The starting design is an antibody Fv that sits across a helical stretch and a neighbouring strand of its target, a PAS domain S-box protein.

Target sequence: MLELAVVMNAQGVVEEWTPPAVEFFGFSAEEAVGKSLGDLIVPEALRPYHDMGFKRYVQTRQAHCVGFVVEIEALHKDGRLVPIEMKILPTEASEDLLFQAHIRRLTPES

Starting design: VH: QVQLVESGGGVVQPGRSLRLSCAASGFTISDYFMHWVRQTTGKGLEWVAIISDDGDDKYYADSVKGRLTISRDNSKNTLYLQMNSLRVEDTALYYCARGMPGGYDWLGALDIWGQGTMVTVSS VL: DIQMTQSPSTLSASVGDRVTITCRASQSVFSYLAWYQQKPGKAPNLLIYKANRLQSGVPSRFSGSGSGTEFTLTISSLQPDDFATYYCQQNLLPETFGQGTRVEIK

The two are predicted to dock like this:
């Protein structure tokens, strides 16, 4: 799987965890929904930067129409690190403030 | 020309306060996380603090927590360090420094430094 | 706090030599490691960020490698301008620097 999307709220809490995300990260939807995305897939030592960056993006999202984009080594459920690009954008389809995280695996060939 | 200029250093007695300023020119600090780093011959380089681009998130080294406060005024393009309850071990050359821009790509790497302002804490 | 240990503390080399400086972290810092050069009386200058990315304007003779707990800075052919002290810095919170490596010309 080279690209997938999950849904989260303004606090970064997962609301939708797709079958591609299960395959990619190993967490089931039951394990992921209701948890912070940062707590699931961002190494603990990087979480302050993730939290600062996402909070800034949520507060200023109208001025940043291209989204919140990061490249990190994300955690799989088994503890291994997977290099990814993650692009977070607000959803247009809900009165609730929701965000889609678009995730793709980074490879030397890409 | 991109530049950071620190000021406000001096000689003070233990227990007193100082406020350092860092004036930026050639770029807009509101786009960047900003840092203070200090240097002594005994301890070398020591990171002191970081402040997010909007000023809402701040982190400190354990050695200064509760005594030093980082802040910024983006409308004046200026970074500050309020130094209270100063100790002899706070004696150092204090640099302000710019964090690299972008998401996680700004993790701690410091691409622009000032020349520093000297703080000496002695009786 | 993550401790950063550089080796060697002092290195003597001739112009043209390949110079390697190592930096070891007490726990994984992933790729979040920067290298700086500092000359006497001057502020540090960023050489390498994210372990292996060369900062704009830095000569290509400088390179970085490593991840996790062990990192190297390499100067492929030492030049007279490279007399300096070199510091590594891990970029996780709280950030920490290595103790420095002073490079001297023989």

All structures and changes in binding are computed predictions, unconfirmed by measurement. Binder residues are marked HC (heavy chain) or LC (light chain) and numbered sequentially along each chain; unmarked residues are the target's.

HC Tyr104, Trp106 and Leu107 in CDR-H3 gather around target Tyr49, which CDR-L3 also contacts. CDR-L1 covers Pro43 and Leu46, aspartates in CDR-H2 pair with Lys55 and Arg56, and LC Arg53 pairs with Glu71. Each design is made from, and compared with, the best so far, called the template.

The first design combines HC D53E and HC L107V, replacing an aspartate paired with Arg56 and a leucine resting on Tyr49. It is predicted to bind more weakly. No reliable pose emerges, and either the longer acid or the shorter hydrophobic side chain could be responsible.

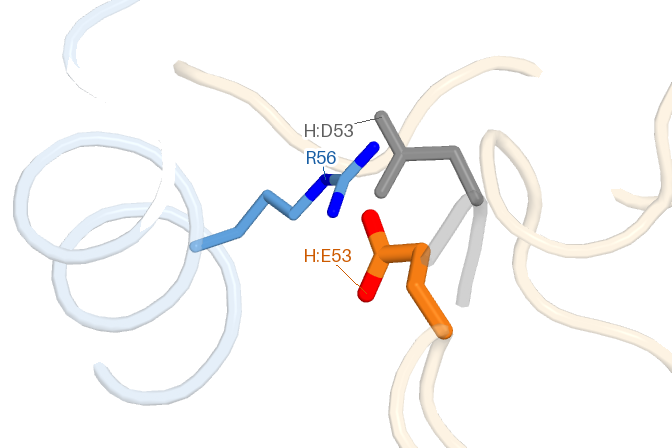
HC D53E beside target Arg56, with the old side chain gray, the new one orange and target residues blue. Only one of the repeated predictions is pictured each time, with dashes for its possible hydrogen bonds; only those that persist from model to model count as bonds in the text.

HC D53E alone lengthens the partner of Arg56 by a methylene group. This design is inferior by the score and cannot be placed with confidence. Since the charge is conserved, the salt bridge probably depends on the shorter reach of aspartate.

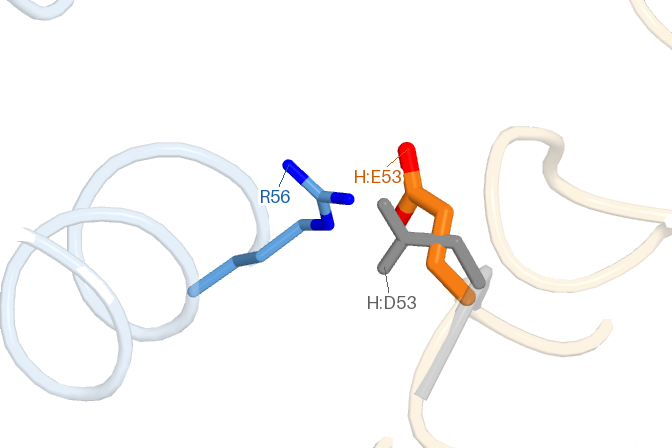
HC D53E and target Arg56, with the variant laid onto the template's pose.

LC R53E reverses the charge of the CDR-L2 residue paired with Glu71. Predicted binding is about the same. The glutamate has no lasting target contact, suggesting that the original bridge contributes little, as is common for ion pairs exposed to water. The template keeps arginine.

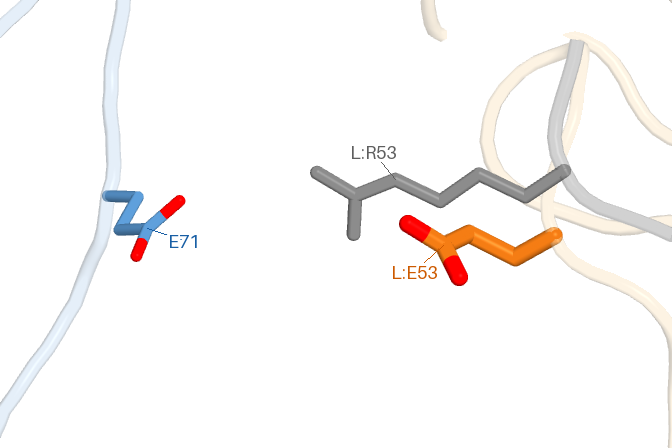
LC R53E beside target Glu71.

HC L107R puts a long, charged side chain in place of the leucine against Tyr49. Weaker binding is predicted, with no dependable pose. A likely reason is the cost of stripping water from a charge where a hydrocarbon used to lie.

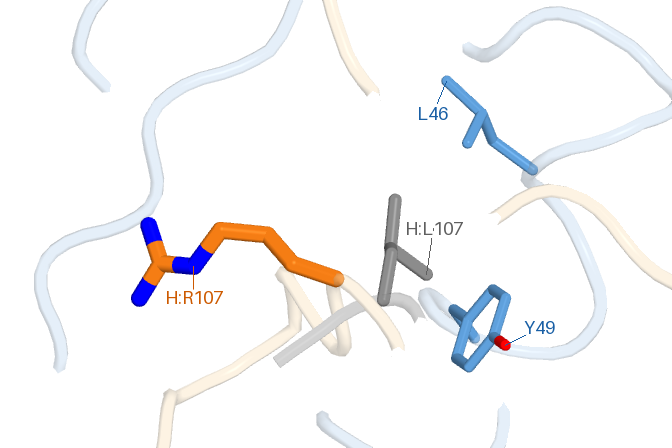
HC L107R with target Leu46 and Tyr49.

HC W106Y gives another neighbour of Tyr49 a smaller aromatic ring. The design is level with the template by the score and is not retained. The tyrosine makes no persistent contact, while LC Phe30 gains one with Glu73. The large indole therefore appears dispensable.

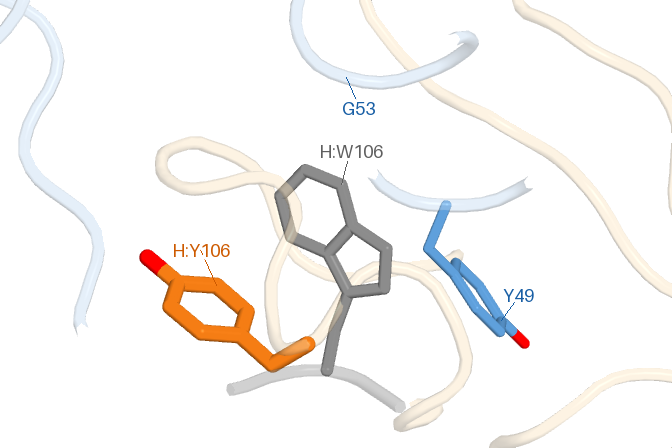
HC W106Y with target Tyr49 and Gly53.

HC G108S adds a small polar side chain to a CDR-H3 glycine that only grazes Tyr49. The design is predicted to bind far more tightly and becomes the template. The serine itself has no steady hold on the target, but the pose shifts. HC Asp54 gains a salt bridge to Arg56 as HC Asp57 loses its bridge to Lys55, LC Phe30 reaches Ala45, and the backbone hydrogen bond to Tyr49 passes from LC Asn91 to LC Leu93. Serine is less flexible than glycine, so it may act by reshaping the loop and reseating the Fv.

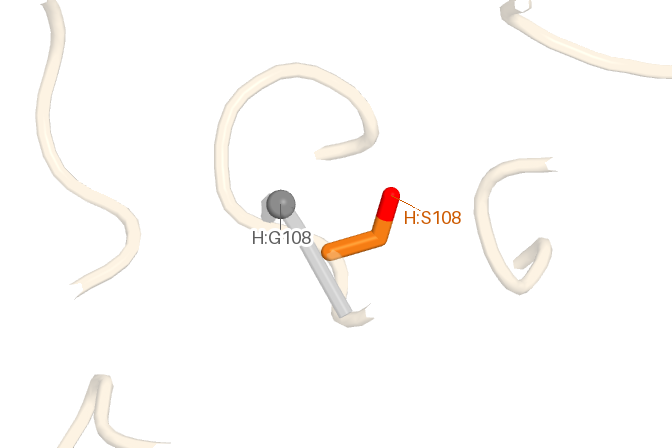
HC G108S, with the old binder laid onto the new pose and no target residue near enough to draw.

LC S31N places an amide at a CDR-L1 position that brushes Glu73. Predicted binding is essentially unchanged, and serine stays. The asparagine meets Glu73 just as lightly, so it seems to add nothing here.

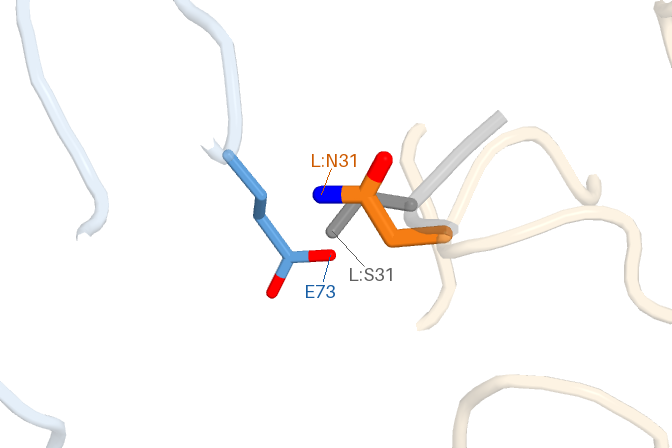
LC S31N beside target Glu73.

The next design carries HC G103F, HC L107F, LC R53E and LC L92D. In the template, HC Gly103 skims Phe68, Val69 and Val70, HC Leu107 lies on Tyr49, LC Arg53 pairs with Glu71, and LC Leu92 contacts Leu46. The result is far inferior by the score, and its pose is uncertain. The new rings may crowd CDR-H3, and the aspartate may bring charge against hydrophobic Leu46. Only LC R53E has been tried alone, with little effect on the earlier template.

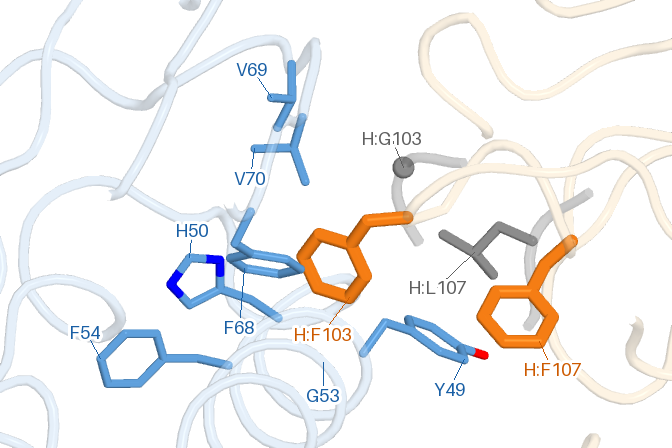
HC G103F and HC L107F laid onto the template's pose, with target residues including Tyr49, His50, Phe68 and Val70.

HC L107D and LC Y32N replace the side chains covering Tyr49 and Leu46, respectively. Binding is predicted to be much weaker. No trustworthy pose is available, but short polar groups would plausibly cover this hydrophobic patch poorly. The two effects cannot be separated.

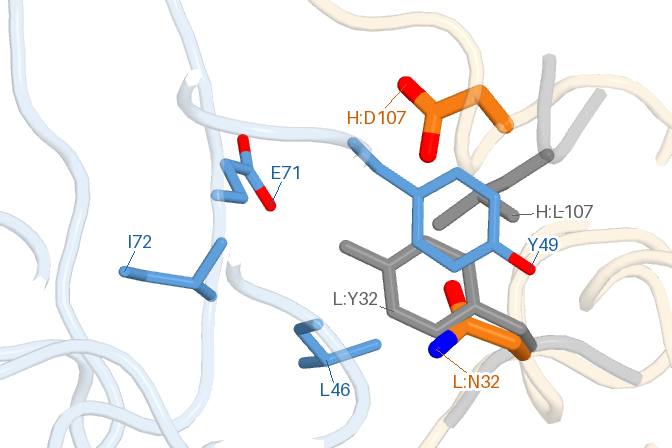
LC Y32N and HC L107D laid onto the template's pose, with target Leu46, Tyr49, Glu71 and Ile72.

LC Y32F removes only the hydroxyl from the ring against Leu46. This design is superior by the score and is carried forward. Phenylalanine keeps the same contact, so the contacts alone do not explain the gain. A wholly nonpolar ring may be easier to bury beside leucine.

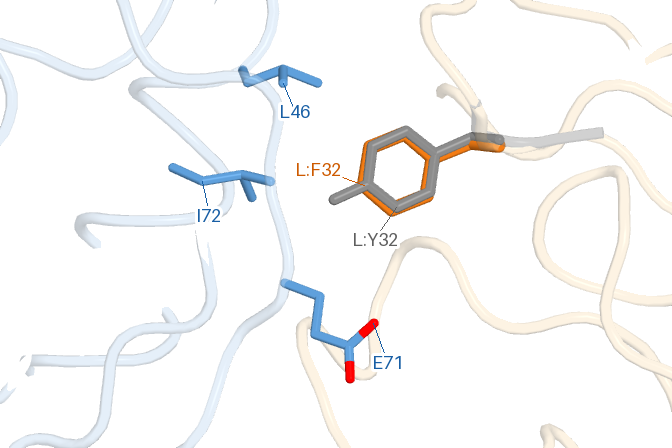
LC Y32F with target Leu46, Glu71 and Ile72.

HC Y104H changes a tyrosine that nestles among Tyr49, His50, Phe68, Val70 and Ile72 and hydrogen bonds to His50. The design is predicted to bind more weakly. Histidine retains only Val70 and Ile72, although LC Leu92 gains contact with Tyr49. The smaller ring apparently cannot span the gap between helix and strand.

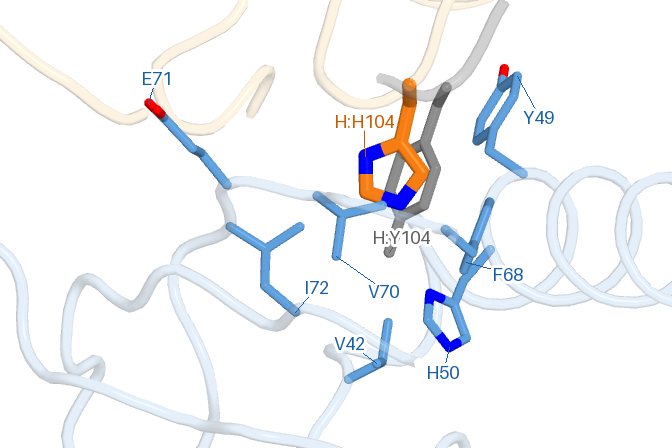
HC Y104H among target residues including Tyr49, His50, Phe68, Val70 and Ile72.

LC S31Q is paired with LC E95R. In the current template, the serine hydrogen bonds to Glu73 and the glutamate has no stable target contact. Tighter binding is predicted, and both replacements enter the template. LC Gln31 bonds to the backbone of Glu71, while LC Arg95 finds no regular partner. The new bond is a plausible cause, though an indirect effect of the charge reversal is also possible.

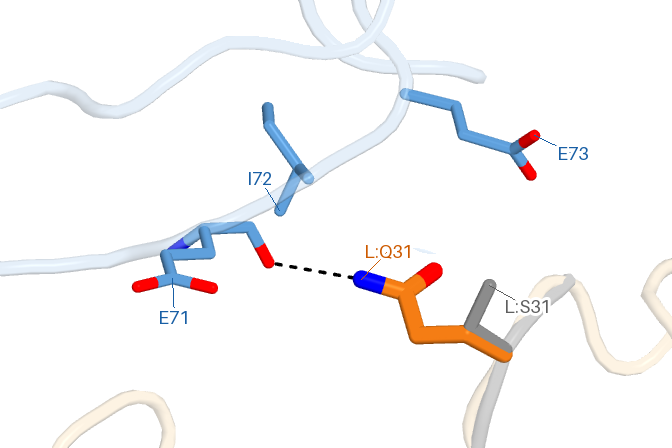
LC S31Q with target Glu71, Ile72 and Glu73.

HC D53N removes the charge from an aspartate bridged to Arg56 while preserving its size. By the score the two designs are comparable, and aspartate is kept. Asparagine hydrogen bonds to Arg56, and HC Phe33 gains contact with the same arginine. Together with HC D53E, this suggests that length matters more than charge here.

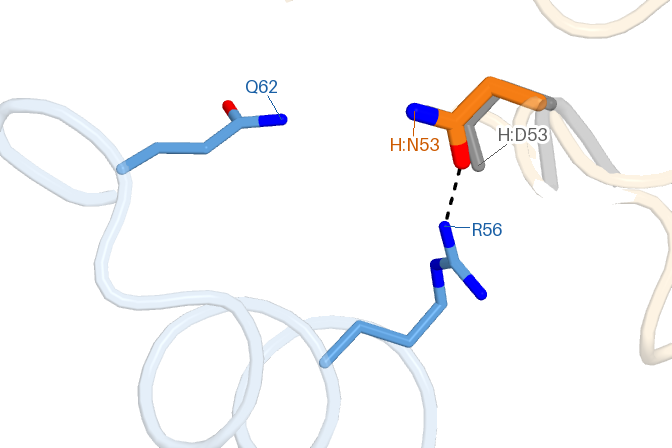
HC D53N with target Arg56 and Gln62.

HC Y104D and HC L107K introduce charges in place of the tyrosine between helix and strand and the leucine on Tyr49. The design is predicted to bind far more weakly. Lysine still lies against Tyr49, but aspartate only skirts Val69, Val70 and Glu71. Loss of the aromatic packing and the His50 bond probably matters, and the lysine may add its own penalty.

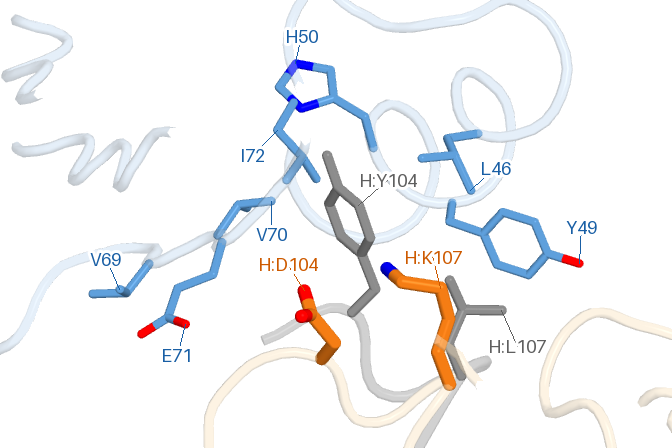
HC Y104D and HC L107K with target residues including Leu46, Tyr49, His50 and Val70.

Another design combines HC D54T, HC L107K, LC Q31D and LC F32Q. The old residues engage Arg56, Tyr49, the Glu71 backbone and Leu46, in that order. It proves far inferior by the score. HC Thr54 loses the salt bridge, LC Gln32 scarcely reaches Leu46, and LC Asp31 sits against the like charge of Glu73. HC Lys107 contacts Leu46 and Tyr49, and LC Lys50 gains a bond to the Glu71 backbone. Lost contacts and charge repulsion probably act together.

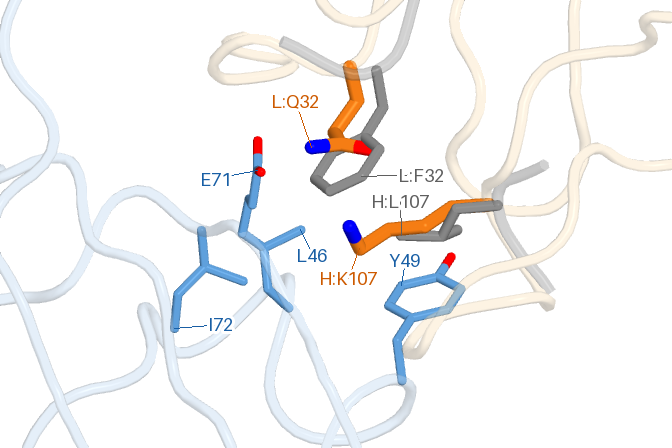
HC L107K and LC F32Q with target Leu46, Tyr49, Glu71 and Ile72.

HC S52N and HC Y104W enlarge a serine at the fringe of Arg56 and the tyrosine bonded to His50. The prediction is weaker binding. Asparagine remains marginal. Tryptophan keeps Tyr49, His50, Val70 and Ile72 and bonds to the Glu71 backbone, but loses Phe68 and the His50 hydrogen bond. Tyrosine may simply fit this site better, although the design does not isolate that replacement.

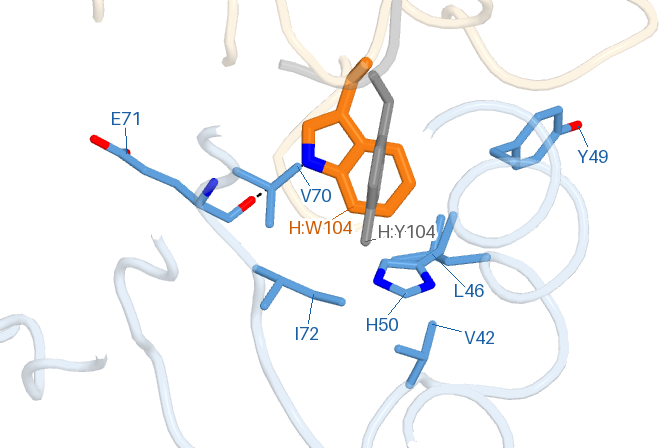
HC Y104W among target residues including Tyr49, His50, Val70, Glu71 and Ile72.

HC G102D is combined with LC Q31N, LC K50L and LC N52L. Beforehand, LC Gln31 bonds to the backbone of Glu71 and LC Lys50 pairs with its side chain, while HC Gly102 and LC Asn52 have no consistent contact. The design is predicted to bind more tightly and becomes the template. LC Asn31 preserves the backbone bond and LC Leu50 leans on Glu71. HC Asp102 lightly meets Val69 and Val70, as LC Leu52 does Ser110. Elsewhere, HC Gly103 forms a backbone-to-backbone hydrogen bond with Val69, HC Phe33 contacts Arg56, and HC Asp105 takes over the Arg56 salt bridge from HC Asp54. A better seating of CDR-H3 may explain the gain, but no single replacement can be credited.

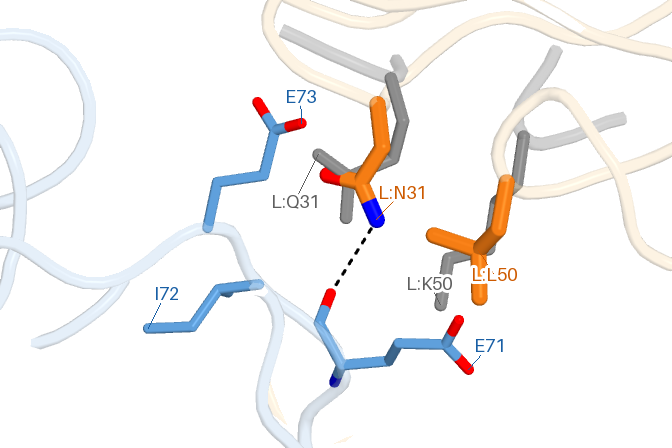
LC Q31N and LC K50L with target Glu71, Ile72 and Glu73.

This design is the best overall, far superior to the start by the score, and its interface is modelled with confidence. It differs from the start by HC G102D and G108S and by LC S31N, Y32F, K50L, N52L and E95R.

Final design: VH: QVQLVESGGGVVQPGRSLRLSCAASGFTISDYFMHWVRQTTGKGLEWVAIISDDGDDKYYADSVKGRLTISRDNSKNTLYLQMNSLRVEDTALYYCARGMPDGYDWLSALDIWGQGTMVTVSS VL: DIQMTQSPSTLSASVGDRVTITCRASQSVFNFLAWYQQKPGKAPNLLIYLALRLQSGVPSRFSGSGSGTEFTLTISSLQPDDFATYYCQQNLLPRTFGQGTRVEIK

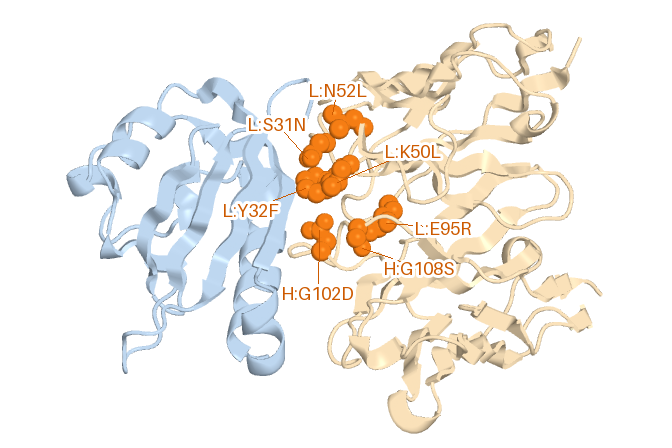
The whole final complex, with the target pale blue, the binder pale orange and side chains that differ from the start as orange spheres.

The predictions favor a binder that covers the target's Leu46, Tyr49, Val70 and Ile72 with well-fitted hydrophobic side chains. Tyrosine is preferred at HC 104, where it spans helix and strand and bonds to His50. Leucine is favored at HC 107 against Tyr49, and phenylalanine at LC 32 against Leu46, with LC Phe30 extending the cover to Pro43 and Leu81. Serine is strongly favored over glycine at HC 108, apparently for its effect on the loop.

Around this core, the predictions favor a short aspartate or asparagine at HC 53 facing Arg56. An amide at LC 31 bonds to the Glu71 backbone in the better designs, although its gains come only alongside other replacements. HC 106 tolerates tyrosine, and LC 53 tolerates charge reversal. The replacements to avoid on direct evidence are glutamate at HC 53, histidine at HC 104 and arginine at HC 107. Combined designs also argue against the other replacements tried at HC 104 and HC 107, polar residues in place of the LC 32 ring, and an acid at LC 31 beside Glu73.